Q: The target is the PDZ domain of the probable periplasmic serine endoprotease DegP-like from Chlamydia pneumoniae.

Target sequence: EDGMSALQRVGIRVQNLTPETAKKLGIAPETKGILIISVEPGSVAASSGIAPGQLILAVNRQKVSSIEDLNRTLKDSNNENILLMVSQG

Starting nanobody, numbered sequentially: QLQLVESGGGLVQAGGSLRLSCTASGRSLAMGWFRQGPGKEREFVARIAWVTGNTYYADSVKGRFTISRDNAKNTLYLQMNSLKSEDTAVYYCAATETLRLDDPNSYPSWGKGTRVTVSS

The predicted pose of the binder on its target:
């Protein structure tokens, strides 16, 4: 199961943050990361207080800066439990 | 989809001010105000990126209108100063989870609108 499918299972859709996207959102253009673009109402993620516009900073205590990092991290670990560290803004 | 409810429209003399409010049922990536004048297509007015507060304005309103939000109340505001007759329109609150922030066709969630009439 790839990282985007794992996140979708908990109600999260994401995109890699690009310099253009960062500018539109008021984030420093050199910032790399995984942007949360939507959270499904009633999902595990919504119940945990995760919201659109946050950045995923780490998965299972490993830093991630792209969806490729996420996929690699999840392939190297047990996907039954997903611990996310997210920015507030 | 988010439920969006606008308020604050009305009749005001040119040069006057109004403040519009929009209460949202939840959060989105960005929210904005659009307007539709008589016989015109809906046009972008202003937007705000919810998490950062980053704003952007149409040239026609820049310096006169201010968009803001209250995170605790999930409420979006539009302060409209120095109003002109060409500002007469129905003003719509909208929310999106896409990055095409100026395109009304990219906004899946809309309020029913609030009418602003600017008289001379």
């Amino acid at each position: 199961e790839d990282g985007m499918s794992a996140l979708q299972r908990v109600g999260i859709r994401v995109q890699n943050l690009t310099p253009e996207t960062a500018k539109k959102l008021g984030i420093a253009p050199e910032t790399k990361g995984i942007l949360i673009i939507s959270v499904e109402p009633g999902s595990v993620a919504a119940s945990s207080g995760i919201a659109p516009g946050q950045l995923i900073l780490a998965v299972n205590r490993q830093k991630v800066s792209s969806i490729e990092d996420l996929n690699r991290t999840l392939k190297d670990s047990n996907n039954e439990n997903i611990l996310l560290m997210v920015s507030q803004g | 989809q988010l439920q969006l409810v606008e308020s604050g429209g009305g009749l005001v003399q040119a040069g006057g001010s109004l403040r519009l409010s929009c209460t949202a049922s939840g959060r989105s990536l960005a929210m904005g105000w659009f307007r539709q004048g008589p016989g015109k297509e809906r046009e972008f007015v202003a937007r705000i990126a919810w998490v950062t507060g980053n704003t952007y304005y149409a040239d026609s309103v820049k310096g006169r209108f201010t968009i803001s939000r209250d995170n605790a109340k999930n409420t979006l505001y539009l302060q409209m100063n120095s109003l002109k007759s060409e500002d007469t329109a129905v003003y719509y609150c909208a929310a999106t989870e896409t990055l095409r922030l100026d395109d009304p066709n990219s906004y899946p969630s809309w309020g029913k609108g609030t009418r602003v009439t600017v008289s001379s």

A: The structures and binding effects described here may be plausible, but they are computed rather than measured.

Q: What does V51N+N54A do to the binder?

A: Predicted affinity falls sharply. In the starting design, Val51 rests against target Gly53 and Gly89, while Asn54 hydrogen-bonds to the backbone of target Lys24 and touches Leu25 and Gly26. The variant cannot be placed reliably on the target, and this round cannot separate the two edits.

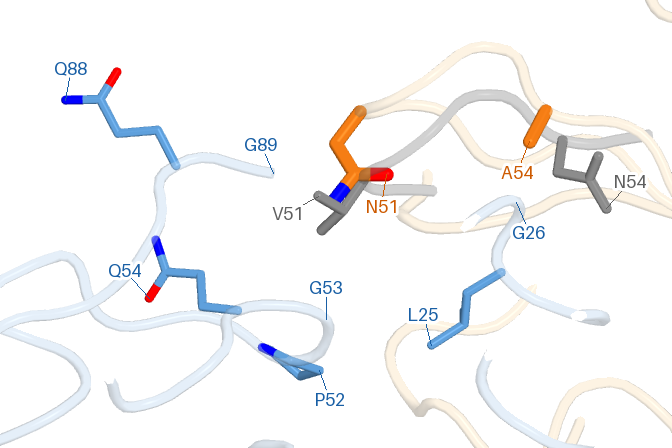
V51N+N54A near target Leu25, Gly26, Gly53 and Gly89, with old side chains gray, new ones orange and target residues blue. Each close-up shows one of several predicted models, with close polar atoms joined by dashes; only those that persist from model to model count as bonds in the text.

Q: What about L99V?

A: It comes out far behind in the prediction. Binder Leu99 lies against the target's helical residues Thr21 and Leu25, and its backbone hydrogen-bonds to Lys24. Valine gives no dependable binding model, perhaps because its shorter, differently branched side chain fits that surface poorly.

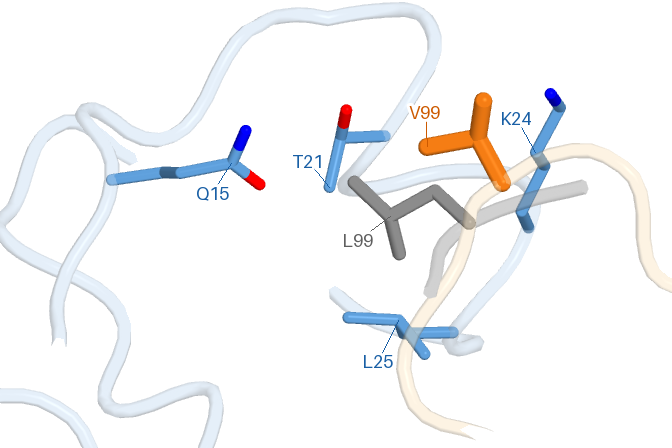
L99V laid onto the earlier pose, beside target Thr21, Lys24 and Leu25.

Q: How does N54Y fare?

A: It is a much poorer predicted binder, with no trustworthy placement. Binder Asn54 sits where the target's helix gives way to a loop at Gly26, and an aromatic ring may need more room than that corner offers.

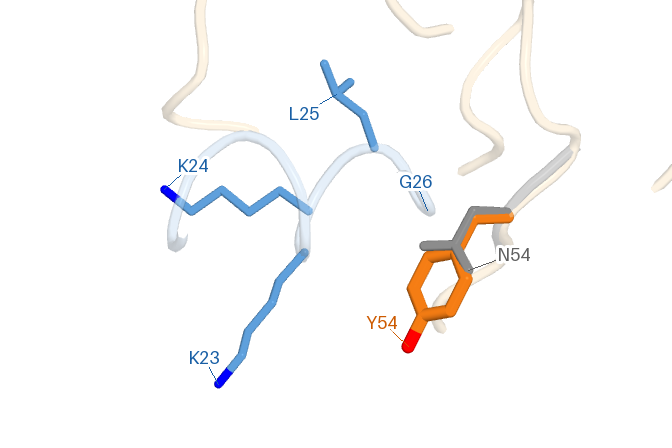
N54Y overlaid on the earlier pose, near target Lys24, Leu25 and Gly26.

Q: And L99I?

A: It is far inferior by the score, and its position on the target is uncertain. Isoleucine matches leucine in size but branches closer to the backbone, which suggests that the contact with target Thr21 and Leu25 depends on shape as well as hydrophobicity.

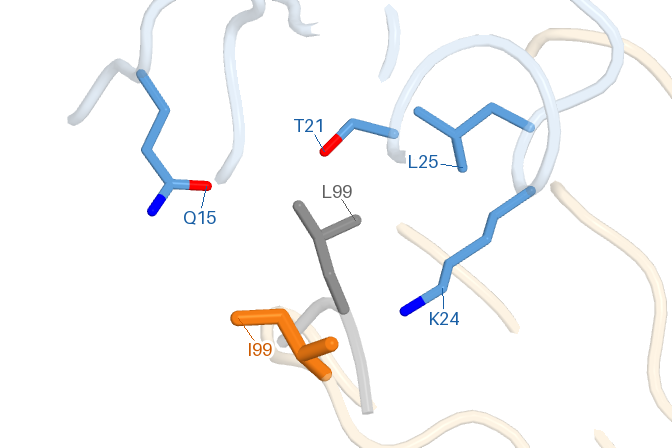
L99I laid onto the earlier pose, with target Thr21 and Leu25.

Q: What happens with A49E+N54V?

A: The pair is expected to reduce affinity greatly. Binder Ala49 and Asn54 both touch target Leu25, and no reliable complex emerges once they are replaced. A charge beside that leucine could be costly, as could valine's inability to make the side-chain hydrogen bond, but neither edit is isolated.

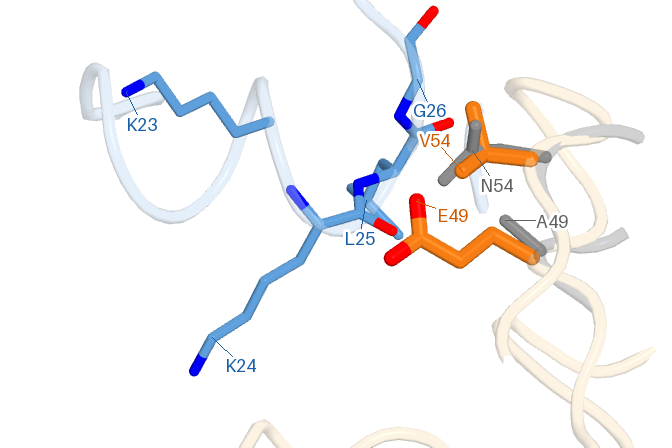
A49E+N54V overlaid on the earlier pose, by target Lys24, Leu25 and Gly26.

Q: Where does L29V land?

A: Far behind in the prediction, so the starting design remains the running best. Binder Leu29 also leans on target Leu25. Valine may fall short of it, though the variant's placement is too uncertain to show this.

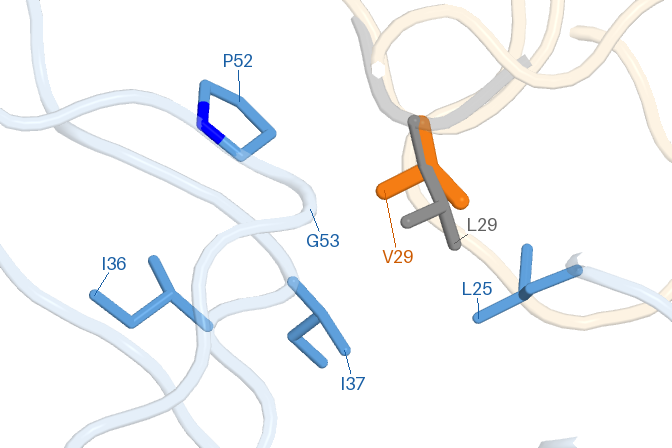
L29V laid onto the earlier pose, near target Leu25, Ile37 and Pro52.

Q: What does R47Y+N54A do?

A: Predicted affinity rises, and both edits enter the running best. Binder Arg47 has no steady target contact, whereas Tyr47 hydrogen-bonds to the backbone of target Lys24. Ala54 gives up asparagine's bond to that backbone and only grazes target Leu25 and Gly26. Meanwhile, binder Tyr56 gains a hydrogen bond to the backbone of target Lys23 and a contact with Lys24. The tyrosines plausibly more than repay the lost bond, but the credit belongs to the pair of edits.

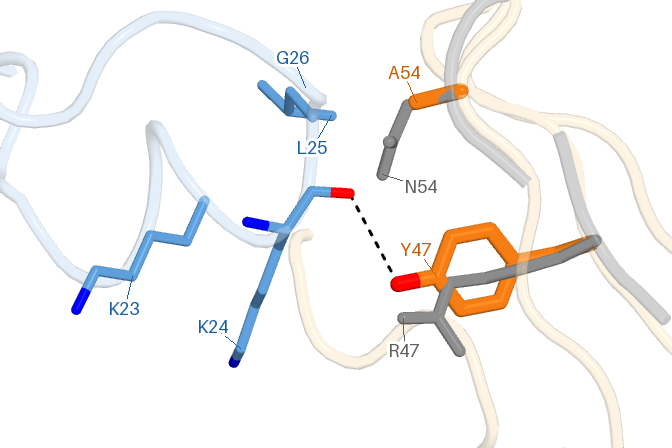
R47Y+N54A beside target Lys23, Lys24, Leu25 and Gly26.

Q: On that design, how does A54Y compare?

A: It is a far poorer predicted binder. Alanine's light touch on target Leu25 and Gly26 gives way to a complex that cannot be modelled with confidence. As with N54Y, the ring is probably too bulky.

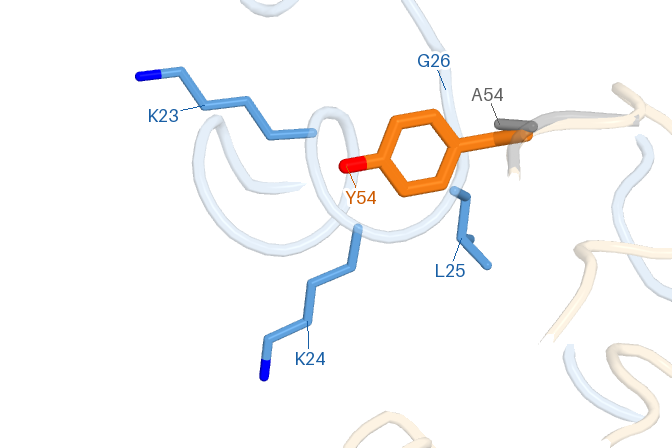
A54Y overlaid on the earlier pose, near target Leu25 and Gly26.

Q: And Y56W?

A: The prediction is about level, and the running best keeps Tyr56. Tyrosine hydrogen-bonds to the backbone of target Lys23 and Lys24 and rests against Lys24, while tryptophan holds no steady contact. The contacts do not explain why losing these costs so little.

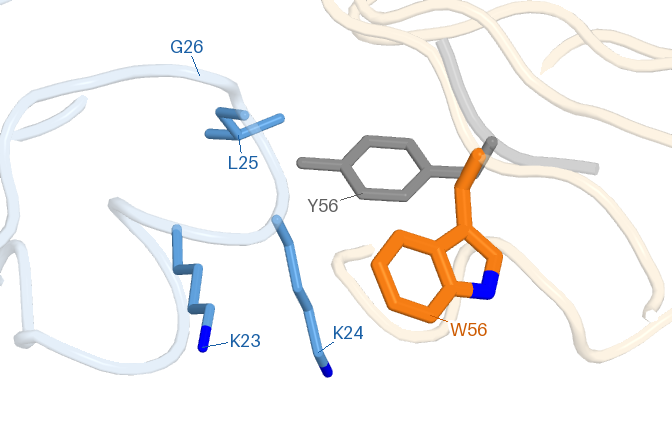
Y56W with target Lys23 and Lys24.

Q: What comes of T52Y?

A: It comes out ahead in the prediction and is carried forward. Binder Thr52 hydrogen-bonds to the backbone of target Leu25 and touches Gly26. Tyr52 instead spreads across the target's loop residues Gly26, Ile27 and Gly89 and hydrogen-bonds to Ser87. Glycines leave backbone exposed, which may suit a flat ring with a hydroxyl at its tip. Binder Ala54 also settles against target Leu25, while binder Val51 loses touch with Gly89.

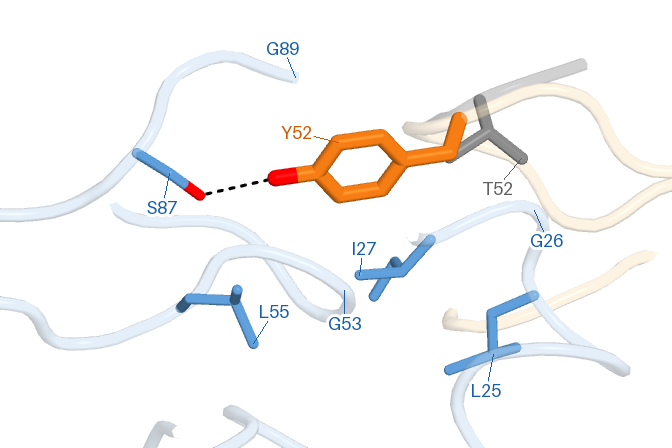
T52Y among target Gly26, Ile27, Ser87 and Gly89.

Q: How does the round with A54L go?

A: Predicted affinity falls steeply. Binder Ala54 now meets target Leu25 with just a methyl group, and leucine leaves no reliable placement. Together with the tyrosine results at position 54, this points to limited space.

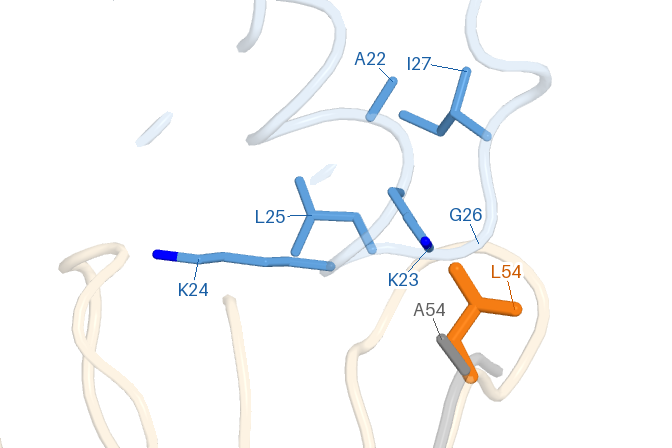
A54L laid onto the earlier pose, by target Lys24, Leu25 and Gly26.

Q: What about L99Y?

A: By the score, it is greatly inferior. Binder Tyr99 still touches target Thr21 but loses leucine's contact with Leu25 and the backbone hydrogen bond to Lys24. Binder Leu29 trades target Pro52 for Leu35, and binder Glu97 gains a salt bridge with target Arg13. These gains apparently cannot replace leucine's fit against the helix.

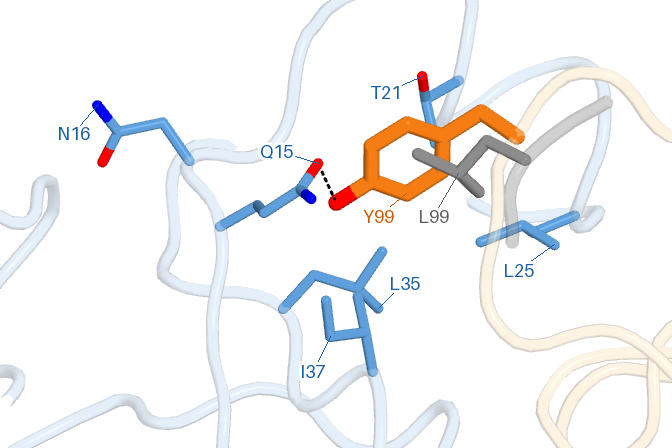
L99Y near target Thr21, Leu25 and Leu35.

Q: And L29F?

A: This edit is expected to reduce affinity severely. Binder Leu29 touches target Leu25 and Pro52 in the running best, while phenylalanine yields no dependable arrangement. Since the smaller valine also fares badly, the site seems to prefer leucine's size and shape.

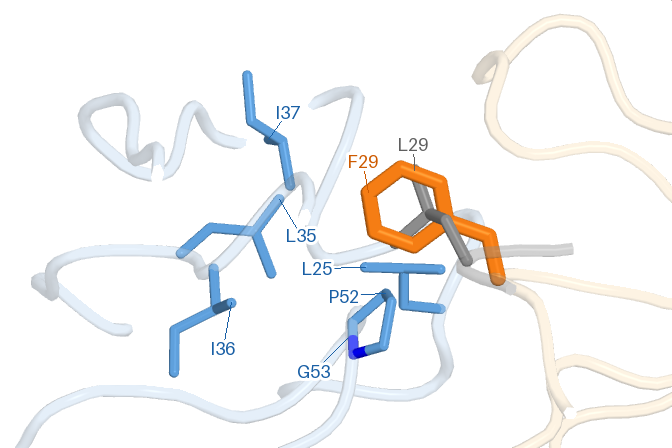
L29F beside target Leu25, Leu35, Ile37 and Pro52.

Q: What does E97H change?

A: Predicted affinity is essentially unchanged, so Glu97 stays. Glutamate lies against Ser38 on a target strand. Histidine keeps that contact, touches target Pro52 and hydrogen-bonds to the backbone of Ile37, yet the extra contacts bring no clear advantage.

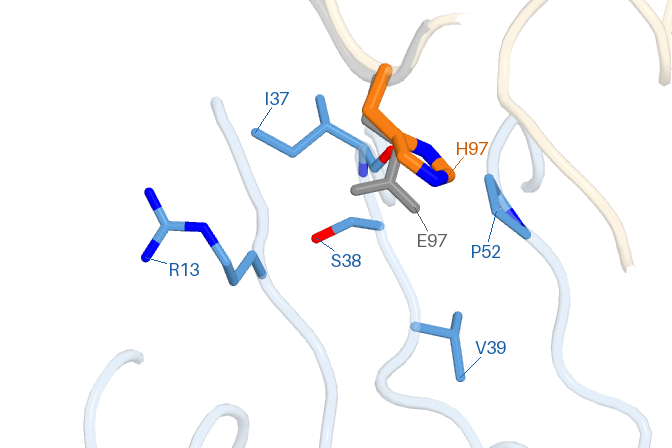
E97H with target Ile37, Ser38 and Pro52.

Q: How does P108S do?

A: It is superior by the score and joins the running best. Neither proline nor serine at binder position 108 makes a steady target contact, and binder Leu29 loses its contact with target Pro52, so the contacts do not explain the gain. A change in the loop's backbone freedom is one possibility.

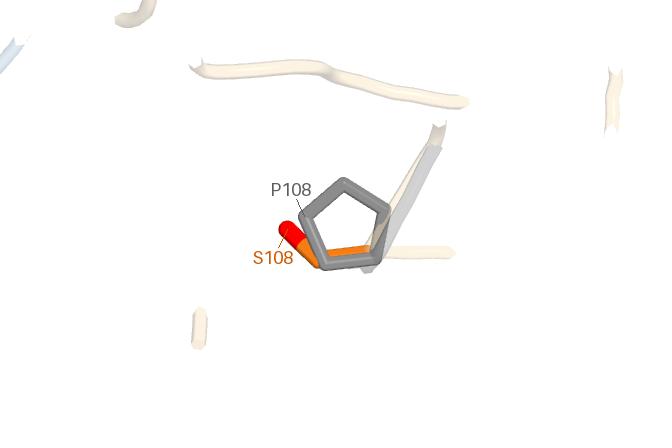
P108S, with no target residue close enough to be drawn.

Q: What about Y47W+V51T?

A: It comes out behind in the prediction. Binder Trp47 rests on target Lys24 but lacks tyrosine's hydrogen bond to its backbone. Binder Thr51 keeps valine's contact with target Gly53 and adds a hydrogen bond to the backbone of Pro52. Elsewhere, binder Leu29 and Leu99 lose their contacts with target Leu25 and Leu35, respectively. Either edit could be responsible.

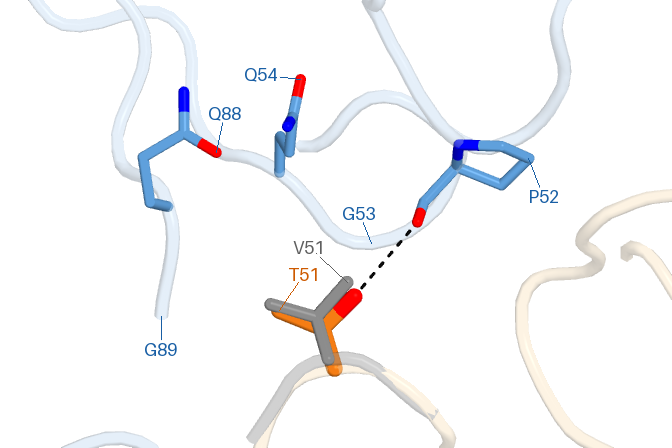
The V51T edit of Y47W+V51T, near target Pro52 and Gly53.

Q: And V51T+L101I?

A: It is a much poorer predicted binder. Thr51 again touches target Gly53 and bonds to the backbone of Pro52, and binder Ile101 contacts target Lys24 as leucine does. Binder Leu29 gains contacts with target Ile37 and Pro52, while binder Leu99 again loses Leu35. V51T is suspect because both rounds share it, but it never appears alone.

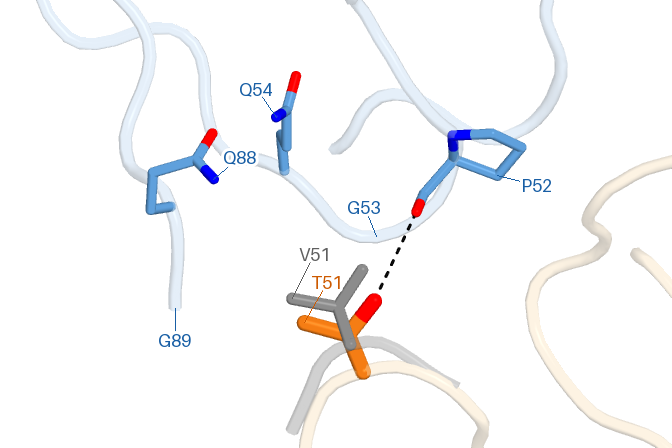
The V51T edit of V51T+L101I, near target Pro52 and Gly53.

Q: Which design ranks highest overall?

A: The one carrying R47Y+T52Y+N54A+P108S, which comes out far ahead of the start in the prediction and has a confidently modelled interface.

Its sequence: QLQLVESGGGLVQAGGSLRLSCTASGRSLAMGWFRQGPGKEREFVAYIAWVYGATYYADSVKGRFTISRDNAKNTLYLQMNSLKSEDTAVYYCAATETLRLDDPNSYSSWGKGTRVTVSS

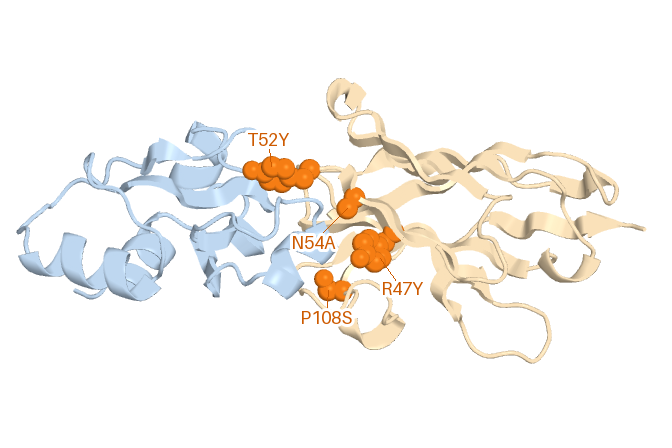
The whole final complex, with the target pale blue, the binder pale orange and side chains that differ from the start as orange spheres.

Q: What does this target want from a binder?

A: The predictions favor a close hydrophobic fit around target Leu25, supplied by binder Leu29, Ala49, Ala54 and Leu99, with Leu99 also reaching target Thr21 and Leu35. Around that core they favor tyrosines that form hydrogen bonds: Tyr47, introduced together with Ala54, to the backbone of target Lys24, and Tyr52 to target Ser87 while its ring covers the neighboring loops. Binder Val51 and Leu101 add nonpolar contacts with target Gly53 and Lys24, respectively. Away from the contacts, serine is preferred to proline at binder position 108, while position 56 tolerates tryptophan and 97 tolerates histidine.

They disfavor valine or phenylalanine at binder position 29, valine, isoleucine or tyrosine at 99, and bulky side chains at 54. Glutamate at 49, polar residues at 51, tryptophan at 47 and isoleucine at 101 also warrant caution, though that evidence comes only from paired edits.